The target is a tetratricopeptide repeat protein from Nostocales, possibly a single domain of it: AWYNRGYALDDLERNEQAIASYDKAVEFKPDYHQAWYNRGYALRNLGRNEEAIASYDKAVEFKPDYHQAWNNRGNALDDLGRYEEAIASYDKAVEIKPDYDLAIRNRKYALKKLGSNPKKLPILSQIFQKLQAILKK

The starting binder is a nanobody, numbered sequentially along its chain: QVQLVESGGGLVQAGGSLRLSCAASRSIPNIRIMGWYRQAPGKQRELVADISRSGLTDYADSVKGRFTIARDNAKNTAYLQMNSLKPEDTAVYYCNALVANILAEELWGQGTQVTVSS

However plausible they look, all the structures and binding effects here are computed, not measured.

What happens when the binder's Asn101, in CDR3, changes to Thr? Its backbone hydrogen-bonds to the target's Tyr41. The mutant ranks higher and becomes the incumbent, the design to beat. Thr101 keeps that bond, while its neighbor Ile102 trades its own backbone bond to Tyr41 for packing against the target's Tyr7 and Asn38. The branched threonine may help the loop settle.

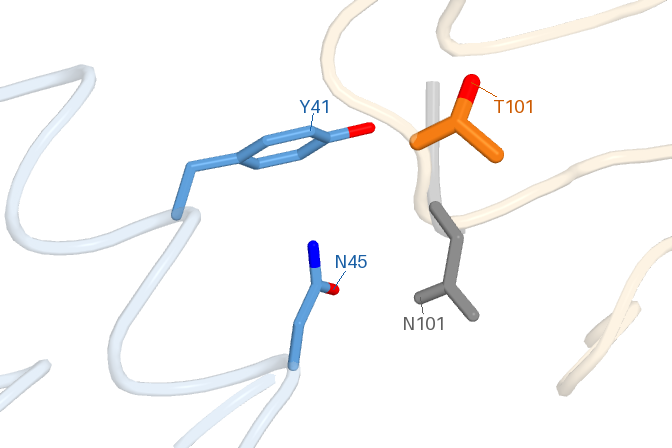
Asn101 to Thr beside the target's Tyr41 and Asn45, with the old side chain in gray, the new in orange and target residues in blue. Each close-up shows one of several predicted models, with close polar atoms joined by dashes; some don't hold up in repeat predictions, and the text doesn't count them.

How do Leu98 to Tyr and Glu105 to Lys fare together? Both CDR3 residues rest against the target's Leu102; Leu98 also touches its Arg105, and Glu105 hydrogen-bonds to its Tyr100. The mutant scores far below the incumbent. No reliable pose emerges, so added bulk and reversed charge both remain suspects.

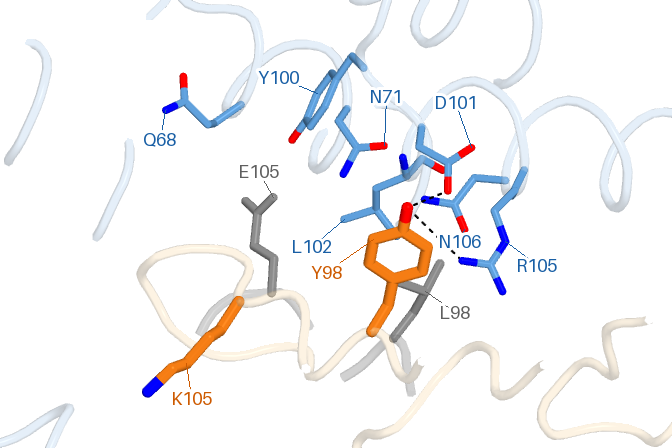
Leu98 to Tyr and Glu105 to Lys, with target residues including Tyr100, Leu102 and Arg105.

Does length matter in Asp58 to Glu? This CDR2 aspartate forms a salt bridge with the target's Lys108 and a backbone hydrogen bond with Tyr109. The replacement is expected to hurt. Glutamate still touches Lys108 but pairs its charge with Lys112, suggesting that the shorter acid is better placed.

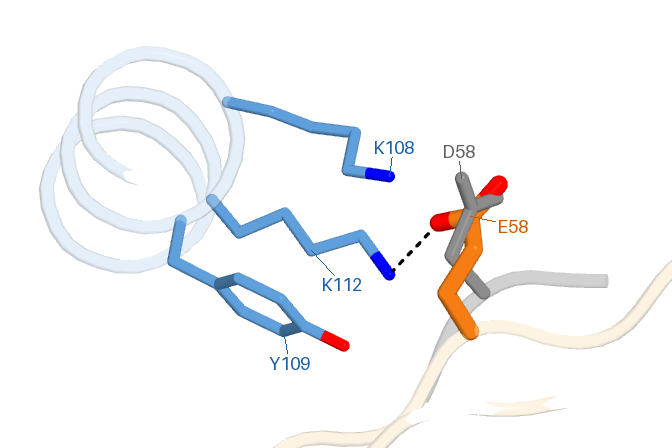
Asp58 to Glu near the target's Lys108, Tyr109 and Lys112.

What about Asp50 to Ala, with Thr101 back to Asn? Asp50, in CDR2, forms salt bridges with the target's Arg105 and Lys108 and hydrogen-bonds to Tyr109, while Thr101 holds the backbone bond to Tyr41. This mutant ranks far lower and has no dependable pose. The starting design docked with Asn101, so losing the well-connected acid is the likelier cause, though it is not tested alone.

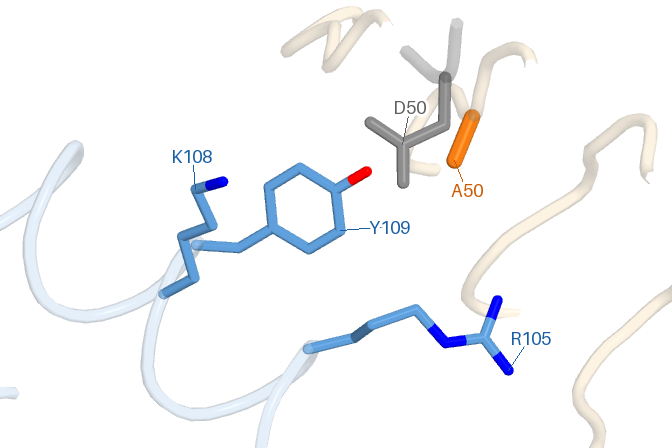
Asp50 to Ala near the target's Arg105, Lys108 and Tyr109.

What does Glu106 to Trp do? This CDR3 glutamate lies against the target's Leu102. The mutant is predicted to bind much more weakly. It cannot be placed with confidence, perhaps because the loop, as it stands, cannot accommodate the large ring.

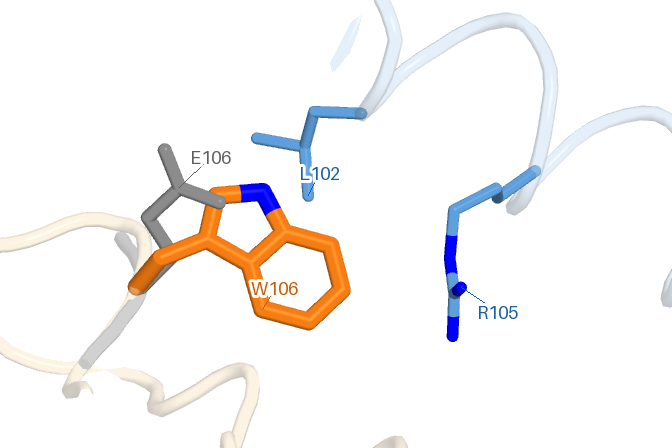
Glu106 to Trp beside the target's Leu102 and Arg105.

And Ala100 to Asn, also in CDR3? The alanine only grazes the target's Tyr41, Arg44 and Asn45. The mutant scores about level with the incumbent, which stays. Asparagine hydrogen-bonds to Arg44 and Asn45, packs against Tyr41 and bonds to it through the backbone. These gains may merely repay the cost of taking polar groups out of water.

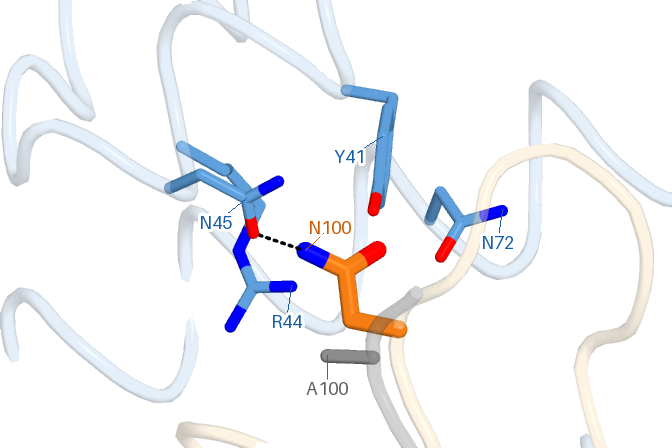
Ala100 to Asn with the target's Tyr41, Arg44, Asn45 and Asn72.

Where do Leu56 to Trp and Glu105 to Ser lead? Leu56, in CDR2, leans on the target's Tyr109, and Glu105 contacts the target's Tyr100 and Leu102. The pair is expected to hurt badly. Without a trustworthy pose, crowding at one site cannot be told apart from lost contacts at the other.

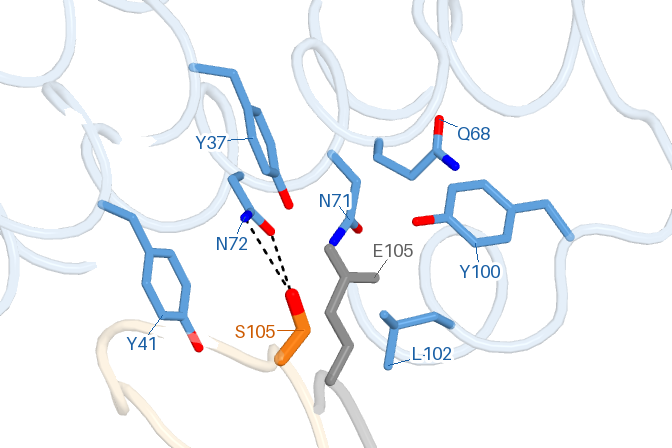
Glu105 to Ser among target residues including Gln68, Tyr100 and Leu102.

What if Leu98 becomes Glu? The leucine sits against the target's Leu102 and Arg105. This mutant is predicted to bind more tightly and takes over as the incumbent. Glu98 still touches Leu102 and adds hydrogen bonds to the target's Asn71, Asn75 and Asn106, whose amides probably suit a carboxylate better than a hydrocarbon. The binder's Ile33 and Ala100 also gain packing, against Asn106 and Tyr41 respectively.

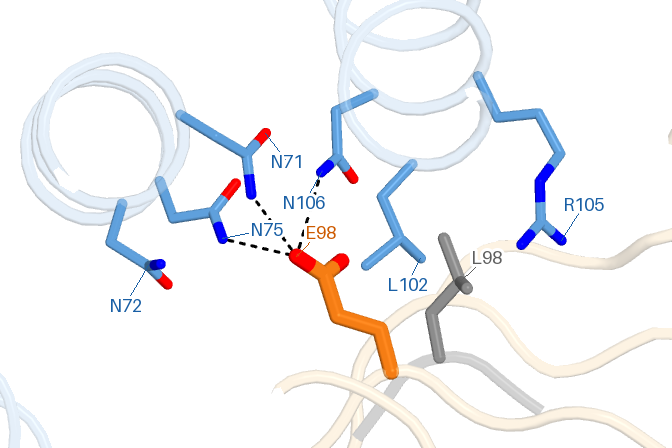
Leu98 to Glu with target residues including Asn71, Asn75, Leu102 and Asn106.

How does Arg32 to Tyr play out in CDR1? The arginine forms salt bridges with the target's Asp78 and Asp79 and hydrogen-bonds to Asn75 and Tyr90, but lies near the like-charged Arg44. The ranking hardly moves, and Arg32 stays. Tyrosine hydrogen-bonds to both aspartates and packs against Asn75 and Asn106, while Ile33 and Ala100 lose their recent packing. Relief from repulsion may offset the lost salt bridges.

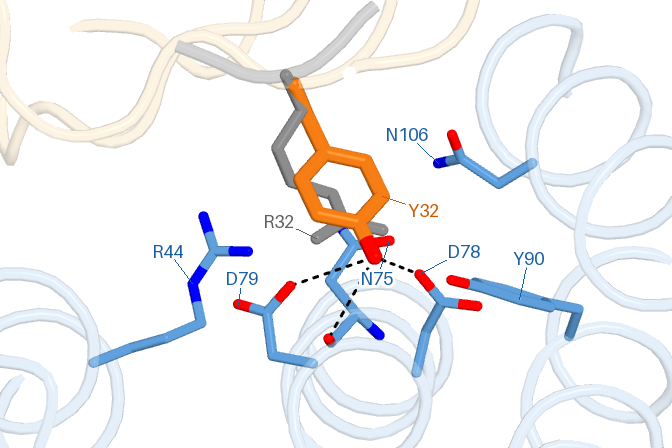
Arg32 to Tyr with target residues including Arg44, Asn75, Asp78 and Asp79.

What comes of combining Glu105 to Met with Glu106 to Trp? Both glutamates touch the target's Leu102, and Glu105 also contacts its Gln68 and Tyr100. The mutant scores above the incumbent, and both replacements are carried forward. Met105 only brushes Leu102, but Trp106 hydrogen-bonds to the target's Asp101 and packs against Asp101, Leu102 and Arg105. The pose shifts: the binder's Asp58 gains a salt bridge to Arg105, Asp50 loses its bridge to Lys108, and framework Tyr37 lets go of Arg105. Since Trp106 fared so poorly alone, Met105, the intervening Glu98, or both may let the ring fit.

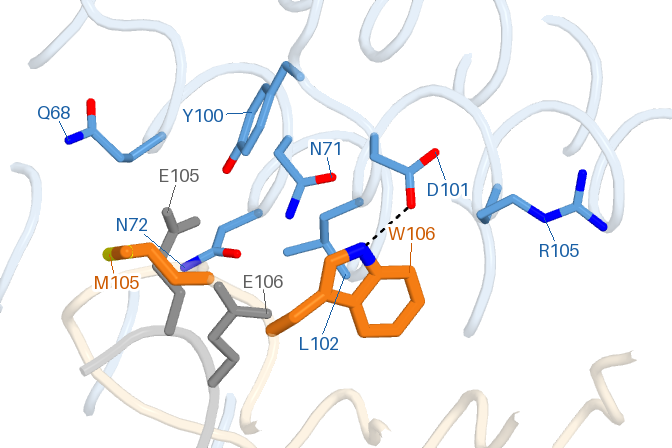
Glu105 to Met and Glu106 to Trp, with target residues including Tyr100, Asp101, Leu102 and Arg105.

What follows from Arg32 to Asn plus Ile51 to Val? Arg32 engages the target's Asn75, Asp78 and Asp79, whereas Ile51, in CDR2, scarcely reaches Tyr109. The predicted binding is much weaker. Val51 is just as peripheral, and Asn32 makes only a hydrogen bond to the target's Asn106. Unlike tyrosine, asparagine seems too short to reach the aspartates, though the valine may share the blame.

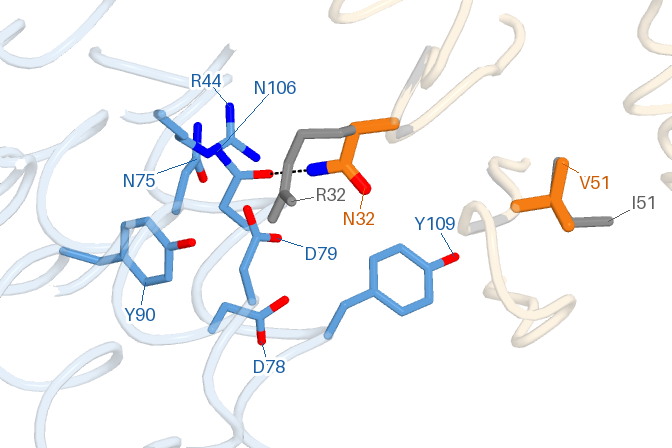
Arg32 to Asn and Ile51 to Val, with target residues including Asp78, Asp79, Asn106 and Tyr109.

How do Asp50 to Gln and Leu56 to Tyr compare with the incumbent? Both original residues contact the target's Tyr109, and Asp50 pairs with Arg105. The mutant ranks far lower, with no convincing pose. It repeats two features of earlier poor mutants, a neutral residue at 50 and an aromatic at 56, and either could be responsible.

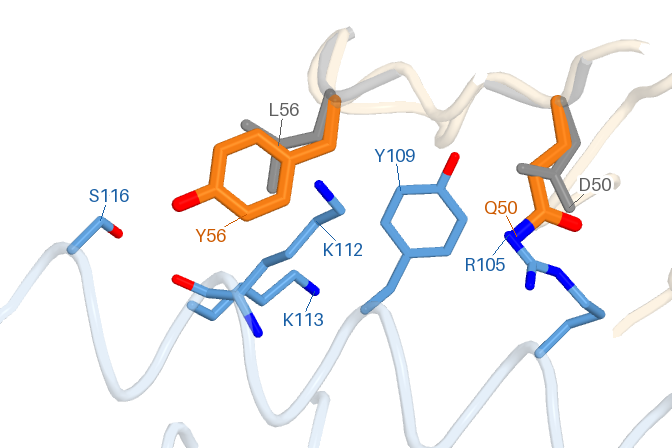
Asp50 to Gln and Leu56 to Tyr, laid onto the earlier design's pose, near target residues including Arg105, Tyr109 and Lys112.

What is the effect of Arg53 to Lys with Thr101 to Val? Arg53, in CDR2, forms a salt bridge with the target's Asp79 close to Arg44, and Thr101 now lightly touches Tyr41 and Asn72. These conservative replacements are expected to hurt a great deal. Lys53 holds no stable contact, and Val101 just skims Tyr41. The lost salt bridge is a plausible cause, but threonine's hydroxyl may matter too.

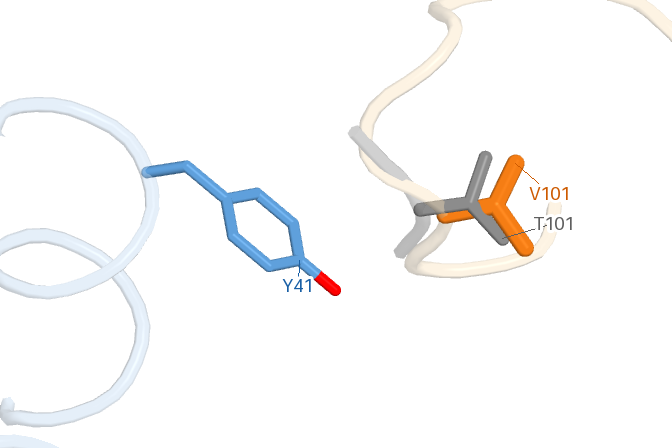
Thr101 to Val beside the target's Tyr41.

What about Ser54 to Glu together with Glu98 to Ala? Ser54, in CDR2, has no lasting contact, while Glu98 hydrogen-bonds to the target's Asn75 and Asn106 and touches Leu102. The mutant ranks higher and becomes the incumbent. Glu54 forms a salt bridge with the target's Lys113, despite lying near Asp78, and the binder's Arg53 gains a bridge to Asp78. Ala98 hardly touches Leu102. The new charge pairs may outweigh the lost hydrogen bonds, or the shifted pose may have less need of Glu98; neither replacement is isolated.

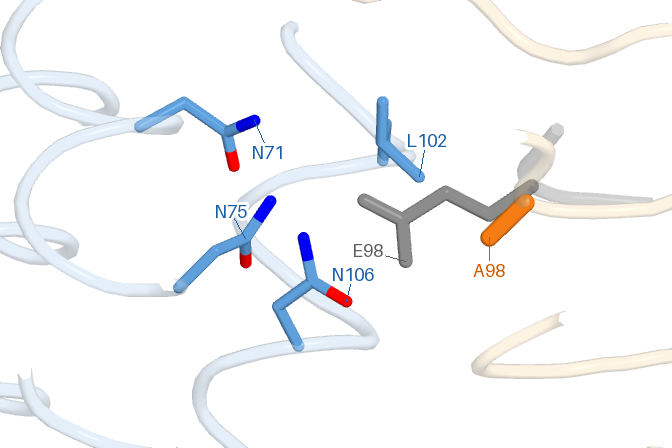
Glu98 to Ala with the target's Asn71, Asn75, Leu102 and Asn106.

What happens when Arg53 to Lys accompanies Ala104 to Leu? Arg53 now bridges the target's Asp78 and Asp79, and Ala104, in CDR3, packs against Gln68 with a backbone bond to the target's Tyr100. The mutant scores far below the incumbent. Lys53 retains only Asp79, Leu104 moves its contacts to the target's Asn71, Asn72 and Leu102, and Trp106 loses its bond to Asp101. Lysine may span the acids less well than arginine, and leucine may displace the loop.

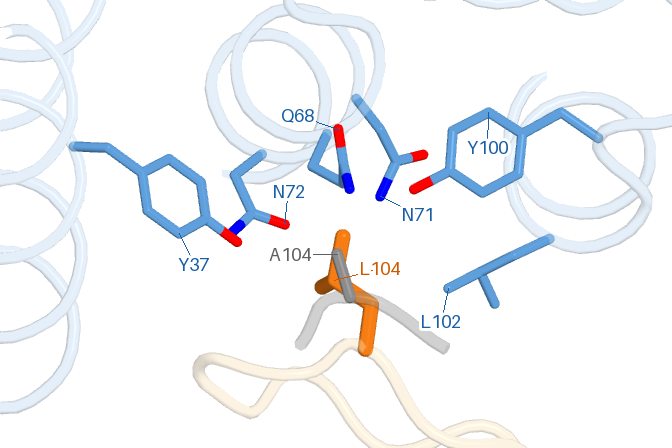
Ala104 to Leu among target residues including Gln68, Asn71, Asn72, Tyr100 and Leu102.

The best design overall therefore carries Ser54 to Glu, Leu98 to Ala, Asn101 to Thr, Glu105 to Met and Glu106 to Trp. It ranks far above the start, and its interface is predicted with confidence.

Its sequence is: QVQLVESGGGLVQAGGSLRLSCAASRSIPNIRIMGWYRQAPGKQRELVADISREGLTDYADSVKGRFTIARDNAKNTAYLQMNSLKPEDTAVYYCNAAVATILAMWLWGQGTQVTVSS

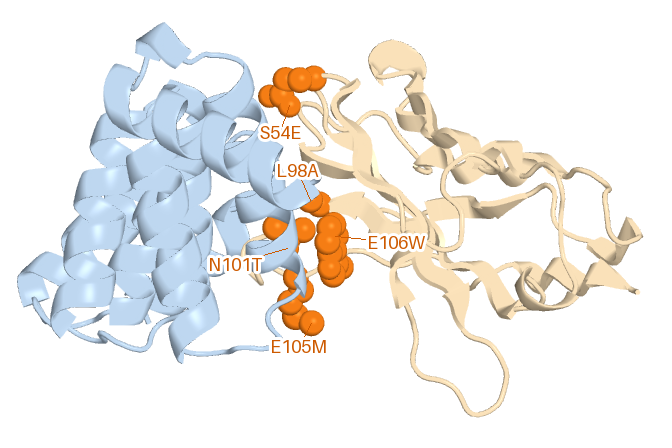
The final complex, with the target in pale blue, the binder in pale orange and side chains that differ from the start as orange spheres.

Against this target, the predictions favor short acids at binder positions 50 and 58, facing the target's Arg105 and Lys108, with Ile33 and Leu56 packed against its Tyr109. They favor arginines at 32 and 53 for the target's Asp78 and Asp79, although tyrosine serves about equally at 32, and Glu54 opposite its Lys113, seen only alongside Ala98. In CDR3, they favor Thr101 beside an Ile102 that nestles among the target's Tyr7, Tyr37, Asn38 and Tyr41. Trp106 suits the target's Asp101, Leu102 and Arg105, but is favored only in designs that also carry Met105.

The predictions argue against lengthening the binder's Asp58. Less certainly, because these replacements came in pairs, they argue against neutralizing Asp50, shortening Arg32, putting lysine at 53, placing aromatics at 56 or 98, and enlarging Ala104. Extra hydrogen bonds, as at position 100, do not by themselves improve the predicted binding.